# Designing a minibinder for a Ni/Fe hydrogenase

The target is a Ni/Fe hydrogenase protein from Pseudomonadota.

Target sequence: MSRIVVLAAGNAARGDDGIGPALLARLAAEGRPEVALVDAFQFQVEHALDLAGAEVALFIDAHLSQREDVRLDPVQPAAAVTVQSHALSPAEVLRVSLQIGQVPPPSWLLSVRGEDFALGAPLSPSAQRRIALAWEQLQAWLAARSVPVQS

Starting minibinder sequence: PTEDEKQEAKDAPQDQKNAKRLLKILMEMLKEMYKAQGMSKAEQRRMLAIKRKIILRIRERMIRNLTAARRAARQ

Modelled complex:
Amino acid sequence: MSRIVVLAAGNAARGDDGIGPALLARLAAEGRPEVALVDAFQFQVEHALDLAGAEVALFIDAHLSQREDVRLDPVQPAAAVTVQSHALSPAEVLRVSLQIGQVPPPSWLLSVRGEDFALGAPLSPSAQRRIALAWEQLQAWLAARSVPVQS
Amino acid sequence: PTEDEKQEAKDAPQDQKNAKRLLKILMEMLKEMYKAQGMSKAEQRRMLAIKRKIILRIRERMIRNLTAARRAARQ
Repeated sequence: MSRIVVLAAGNAARGDDGIGPALLARLAAEGRPEVALVDAFQFQVEHALDLAGAEVALFIDAHLSQREDVRLDPVQPAAAVTVQSHALSPAEVLRVSLQIGQVPPPSWLLSVRGEDFALGAPLSPSAQRRIALAWEQLQAWLAARSVPVQS
Repeated sequence: PTEDEKQEAKDAPQDQKNAKRLLKILMEMLKEMYKAQGMSKAEQRRMLAIKRKIILRIRERMIRNLTAARRAARQ
């Protein structure tokens, strides 16, 4: 049973685009039965199905132009899905969920700044620091949602 | 059979009908996206066949997750 779904975009063969996969791998190693993990590569329409039955969702992605090392923001459904794109934003995945007649769960985006996305590049020298920061925020986010309601 | 198994047997036909509807909607959305991206009809057919297999696998996982969530809610 999985109350929490975590979806990570990213291509580990493309430098800092491996940040999402790296965070997902750390989470997989913890073996949390309440968490379903989705290695999405790029977010696409079918990922709306991964949201079904979840109480809450977290999207993970790396962004080249982001100023902050790490952000954690709530996500609302987009007004529409951009039909000309090969990949969807998290907001567009939520819009797909609505369009197929589902109610998407409350959702967040954990976004991490990347510096080098070249094919064949390793994670940048500073990516391990940003991964550690993102991991701390991910753990806090999970802890707030894994604690049962106390009397 | 257990009470959970009895309820799951009642839910299964509706879940399959809903899953079929979801597949149809998603496949039409993908078709429109590929058309807008300028794919030829042959490319569209190949990509849709690949996506259909992916969506069917995810859909089975989705049905299992919904079943588990309903069971938990009954407790």

Every complex described here is a computed model, and every binding outcome is a prediction drawn from such models, not a measurement.

## The target's Val83 loop and Val45 helix

The first variant is p.Gln37Phe. In the starting design, Gln37 on the binder's first helix rests against a target loop at Gln84 and His86, hydrogen bonding to that histidine and to the backbone of target Ser85.

Predicted affinity is lower, and the model cannot place this variant on the target with confidence. Phenylalanine gives up the hydrogen bonds and puts a rigid ring where a flexible chain was, so it may simply be the wrong shape for the loop. The starting sequence remains the best design so far.

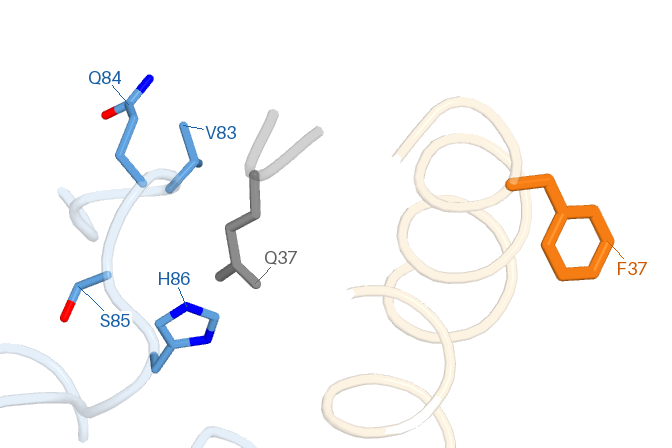
The p.Gln37Phe variant laid onto the earlier design's pose near target Val83, Gln84, Ser85 and His86, with the old side chain in gray, the new one in orange and target residues in blue. Each close-up shows one of several predicted models, with close polar atoms joined by dashes; the text follows the consensus of the predictions, so the two can differ.

One helical turn back, p.Met33Glu changes a binder methionine that touches both Val45 and Val83 of the target. This variant ranks worse and yields no reliable binding geometry. A likely reason is that glutamate's negative charge would have to shed water to sit between valines, which offer nothing in return. Met33 stays.

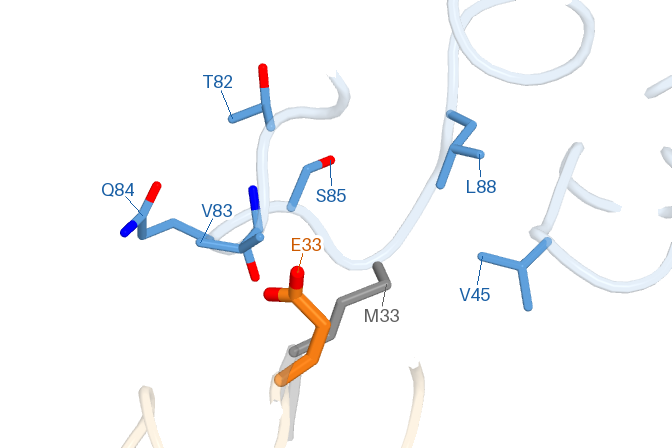
The p.Met33Glu variant laid onto the earlier pose, with target residues including Val45, Val83 and Leu88.

With p.Gln37Met, the change again falls on the binder glutamine that hydrogen bonds to target Ser85 and His86. Predicted affinity is about the same. Methionine loses those bonds but lies against target Val83 and His86, which suggests that a slim, flexible side chain can serve here through either polar or nonpolar contact. It also points to shape as phenylalanine's problem. With no gain, Gln37 is kept.

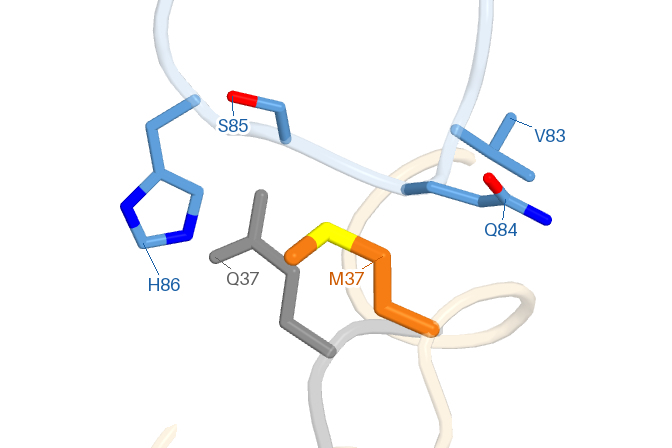
The p.Gln37Met mutation beside target Val83, Gln84, Ser85 and His86.

On the binder's second helix, p.Arg61Tyr replaces an arginine that forms a salt bridge with target Asp50. The calculation disfavors it, and the resulting complex is too uncertain to read contacts from. Tyrosine has no positive charge to pair with the aspartate, so loss of the salt bridge is the simplest explanation. The binder keeps Arg61.

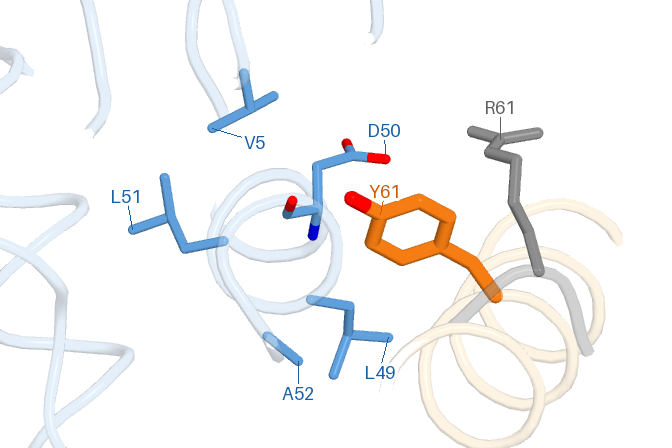
The p.Arg61Tyr variant superimposed on the earlier pose, near target Leu49, Asp50 and Ala52.

Back on the first helix, p.Leu30Ser alters a leucine whose partner is target Val45. Predicted affinity is far lower, with no dependable placement of the binder. Small, polar serine would probably leave the valine uncovered, and it also supports a helix less well than leucine does. Leu30 stays, a reminder that a modest-looking contact can matter a great deal.

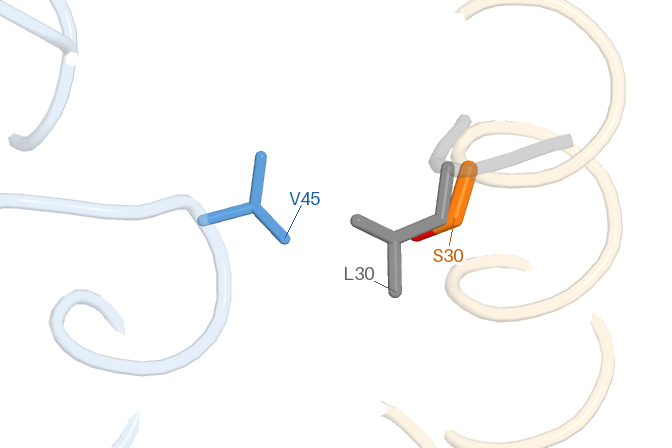
The p.Leu30Ser variant laid onto the earlier pose next to target Val45.

The variant p.Met33Val returns to the binder methionine lying between target Val45 and Val83. It ranks worse than the starting design, and the model is unsure how it would dock. Being hydrophobic is apparently not enough at this position. Valine is short and branches close to the backbone, so it probably lacks the reach of methionine, which is retained.

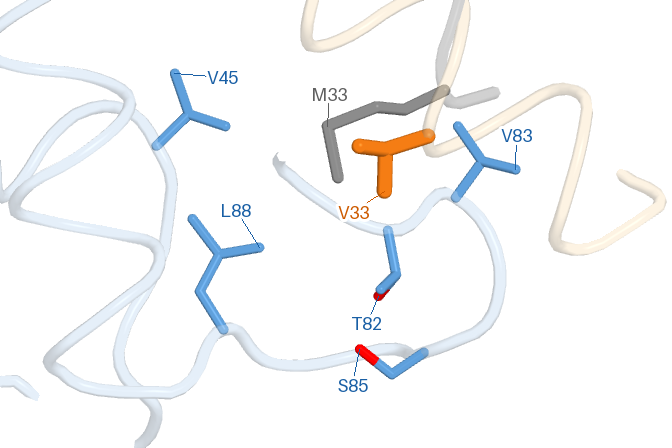
The p.Met33Val mutation with target Val45, Thr82, Val83, Ser85 and Leu88.

## Target Ile100 and the rim of the interface

In p.Leu22Ile, a first-helix leucine that leans on target Ile100 is exchanged for its isomer. Predicted affinity is far higher, making this the best design so far and the base for the next variant.

Binder Ile22 touches the same target isoleucine, while binder Met33 loses its contact with target Val45. Moving the side chain's branch point may give a snugger fit, but the contacts alone do not explain so large an effect.

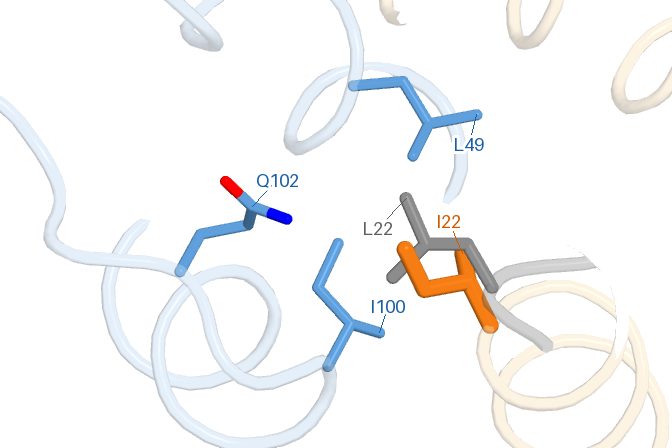
The p.Leu22Ile mutation near target Leu49, Ile100 and Gln102.

Toward the far end of the second helix, p.Asn65Asp changes an asparagine that, in the current model, touches target Met1. The variant is disfavored by the calculation. Aspartate is nearly the same shape and keeps that contact, so the cause may be its charge, which could be unwelcome on a helix facing the target's acidic Glu46 and Asp50. Asn65 remains.

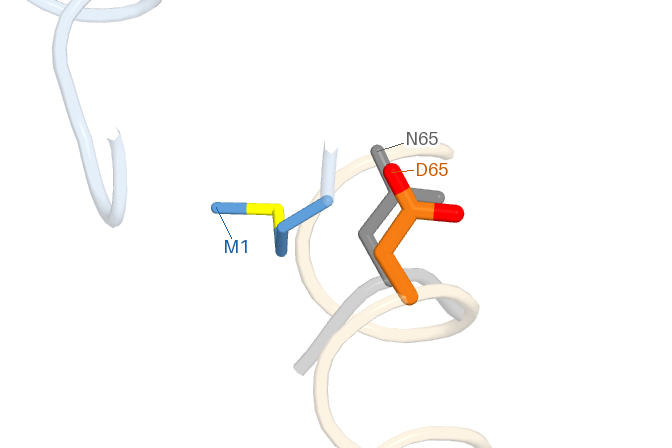
The p.Asn65Asp mutation beside target Met1, with the old binder laid onto the new pose.

Next, p.Glu32Trp puts a large aromatic side chain on the first helix, in place of a glutamate that has no consistent contact with the target. It ranks worse, even though the tryptophan reaches target Val83. Perhaps that contact is too little to repay leaving much of a greasy ring exposed where a well-solvated glutamate was. The mutation is dropped.

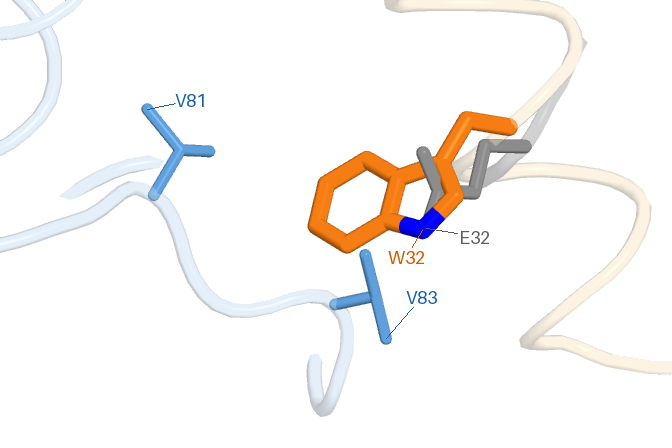
The p.Glu32Trp mutation with target Val81 and Val83.

## Around target Leu49 and across to the loop

The mutation p.Arg59Leu sits on the second helix, where the arginine only grazes target Leu49. The calculation favors it, and Leu59 joins Ile22 in the best design so far.

The new leucine settles against target Leu49, although binder Met62 loses touch with target Ala52. The gain plausibly comes from giving a hydrophobic target residue a hydrophobic neighbor in place of a long, charged side chain that prefers water.

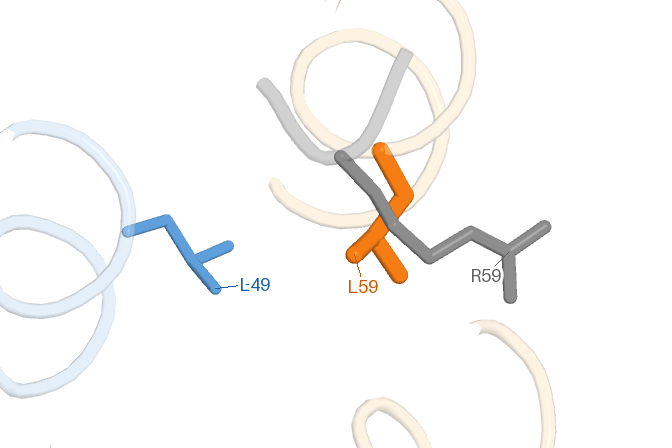
The p.Arg59Leu mutation next to target Leu49.

In p.Met33Tyr, an aromatic ring replaces the binder methionine, whose only partner at this stage is target Val83. This variant ranks far worse.

Its modeled contacts are nevertheless extensive. The tyrosine touches target Val81, Val83, His86 and Leu88, and hydrogen bonds to the backbone of target Ser85 and Ala87. Binder Met29 also picks up target Val81, and binder Gln37 picks up target Val83. These contacts do not account for the result, though fitting the ring may strain the loop. More contact need not mean higher predicted affinity, and Met33 is kept.

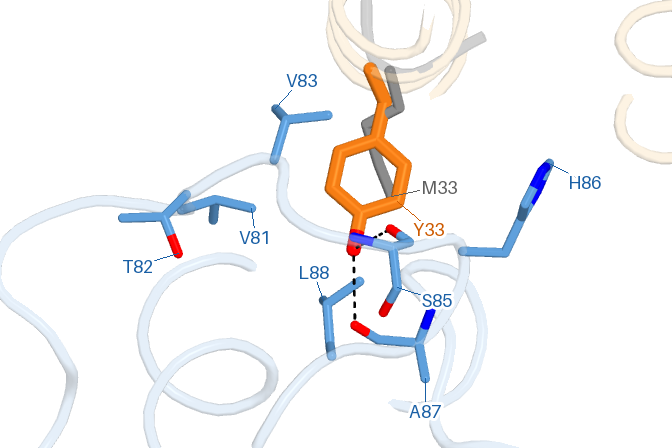
The p.Met33Tyr mutation among target residues including Val81, Val83, Ser85, His86, Ala87 and Leu88.

Earlier in the first helix, p.Ala19Lys replaces an alanine that makes no lasting contact with the target. The ranking is essentially unchanged. Lysine finds no steady partner either, and since both residues are comfortable in a helix, there is probably little to tell them apart. Ala19 stays.

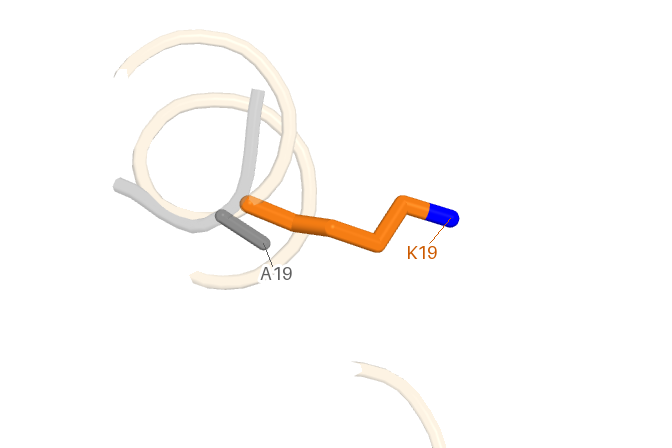
The p.Ala19Lys mutation, with no target residue close enough to be drawn.

The variant p.Leu26Trp enlarges a first-helix leucine nestled among target Val45, Leu49 and Ile100. Predicted affinity is far lower, and no trustworthy arrangement of the complex emerges. Leucine bridges hydrophobic residues from two target helices here, and tryptophan is probably too big for that space, holding the surrounding surfaces apart. Leu26 is retained.

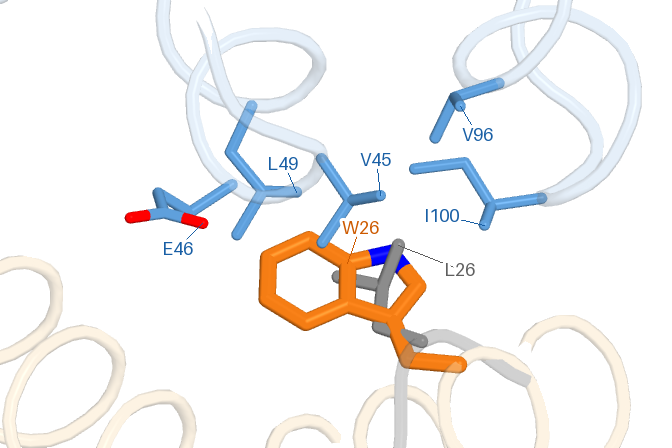
The p.Leu26Trp mutation with target Val45, Glu46, Leu49, Val96 and Ile100.

On the second helix, p.Met62Leu changes a methionine that now lies against target Leu49. The calculation has no clear preference between the two. Leucine keeps that contact and adds target Ala52, but the two hydrophobic side chains are similar in size and seem to do much the same job. The best design so far keeps Met62.

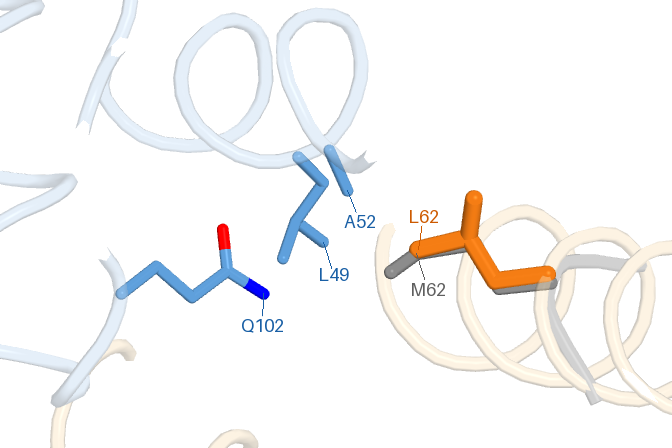
The p.Met62Leu mutation near target Leu49, Ala52 and Gln102.

A turn away, p.Ile58Leu swaps isomers at a binder position touching target Glu46 and Leu49. The variant ranks better, so Leu58 is carried forward with Ile22 and Leu59.

The leucine has the same partners as before. Elsewhere, binder Met62 shifts from target Leu49 to Ala52, and binder Gln37 loses its hydrogen bond to target His86. None of this is an obvious gain, so the benefit may lie in a subtly better fit or in leucine's greater tendency to form a helix.

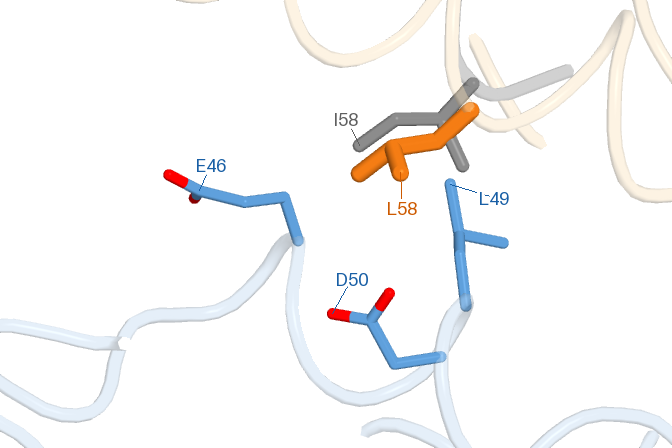
The p.Ile58Leu mutation beside target Glu46, Leu49 and Asp50.

## Along the binder's two helices

The mutation p.Met29Ile affects a first-helix methionine that lies across target Val96 and Gln99. Predicted affinity hardly moves. The shorter isoleucine only skims those residues and target Val45, while binder Gln37 regains its hydrogen bond to target His86. The changes may offset each other, or close contact at this spot may matter little. Met29 stays.

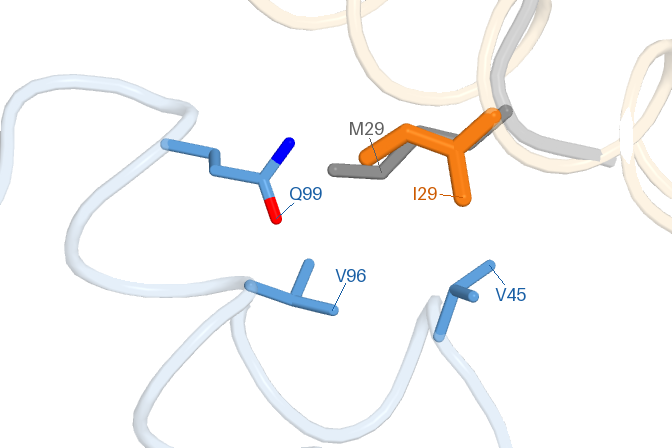
The p.Met29Ile mutation with target Val45, Val96 and Gln99.

With p.Met33Arg, a positively charged side chain takes the place of the binder methionine beside target Val83. It ranks about level with the best design so far and is not adopted.

Arginine preserves the valine contact and hydrogen bonds to the backbone of target Thr82 and Ser85. Binder Gln37 also gains hydrogen bonds, to target His86 and the backbone of target Val83. Taken with glutamate, valine and tyrosine, this suggests that the position suits a long, flexible side chain with no ring or negative charge. The new bonds may only just repay the cost of drawing arginine out of water.

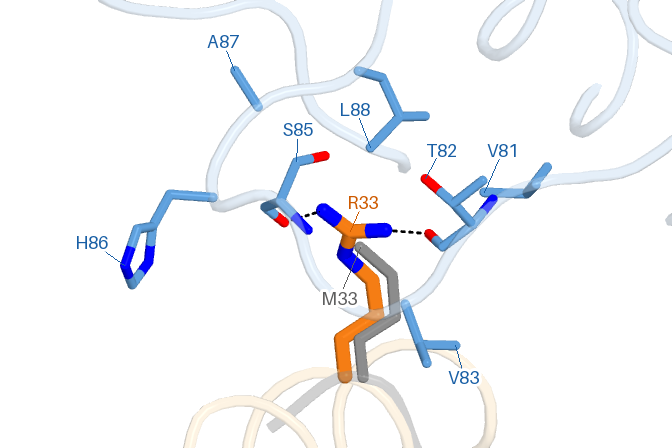
The p.Met33Arg mutation among target residues including Thr82, Val83, Ser85 and His86.

One turn along, p.Ala36Tyr replaces a small binder residue that also sits against target Val83. The calculation strongly disfavors this variant and cannot settle on a convincing complex. If an alanine can touch the target, the helix must pass close to it, probably leaving no room for a tyrosine ring. Ala36 is kept.

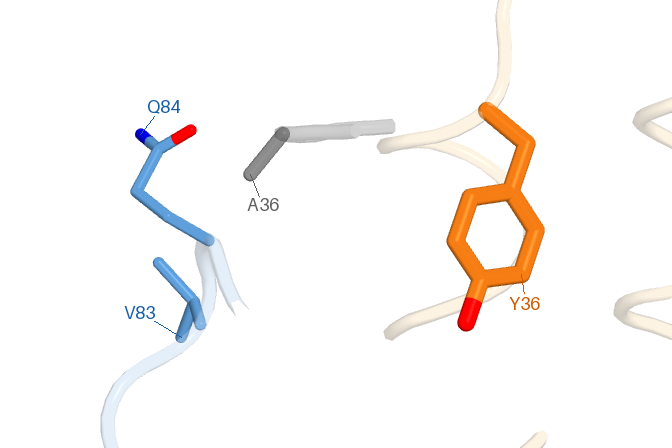
The p.Ala36Tyr variant laid onto the earlier pose beside target Val83 and Gln84.

On the second helix, p.Leu59Ala shortens the leucine that rests on target Leu49. Predicted affinity is lower. Alanine scarcely reaches that residue, and although binder Met62 comes back into contact with it, the salt bridge between binder Arg61 and target Asp50 is lost. Both arginine and alanine make only glancing contact from this position, which supports the idea that leucine helps by covering the target's Leu49. Leu59 stays.

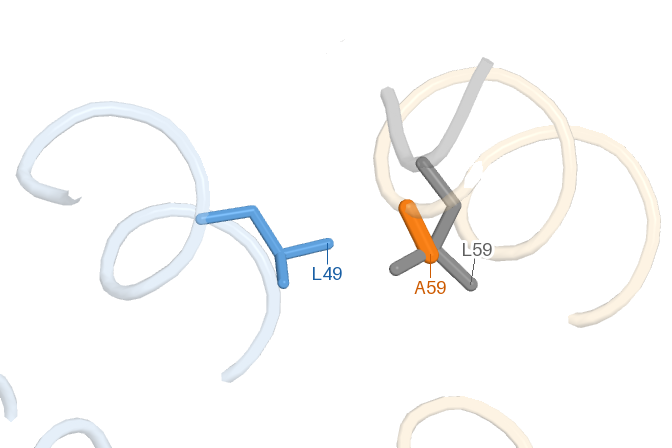
The p.Leu59Ala mutation next to target Leu49.

## The interface as a whole

The best design overall is p.Leu22Ile + p.Ile58Leu + p.Arg59Leu. It ranks far better than the starting design, and its interface is modeled with confidence.

Final sequence: PTEDEKQEAKDAPQDQKNAKRILKILMEMLKEMYKAQGMSKAEQRRMLAIKRKIILRLLERMIRNLTAARRAARQ

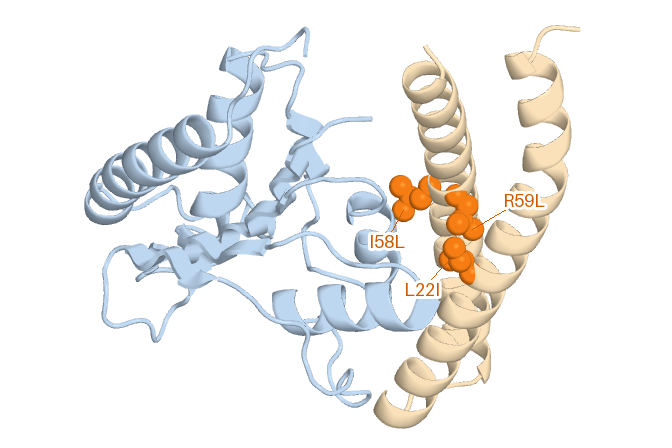
The whole final complex, with the target in pale blue, the binder in pale orange and the side chains changed by p.Leu22Ile + p.Ile58Leu + p.Arg59Leu as orange spheres.

The predictions favor a binder that covers the target's Val45, Leu49 and Ile100 with medium-sized aliphatic side chains. On the binder's first helix, Ile22 and Ile25 meet target Ile100, Leu30 meets target Val45, and Leu26 spans the patch. On the second, Leu58 and Leu59 close over target Leu49. Exact shape counts, with isoleucine preferred to leucine at binder position 22 and the reverse at 58. Binder positions 29 and 62 are more forgiving, each accepting another hydrophobic residue of similar size.

Beside that patch, the favored design answers the target's acidic residues with positive charges, pairing binder Lys51 with target Glu46 and binder Arg61 with target Asp50, though only Arg61 is tested by a mutation. Along the target's Val83 loop, the calculation prefers long, flexible binder side chains at 33 (methionine or arginine) and 37 (glutamine or methionine), with a small alanine at 36.

Above all, the predictions argue against aromatic bulk, which is disfavored at binder positions 26, 32, 33, 36, 37 and 61, even where it adds contacts. They also count against shortening the binder's hydrophobic side chains at 30, 33 and 59, and against placing a negative charge at 33 or 65.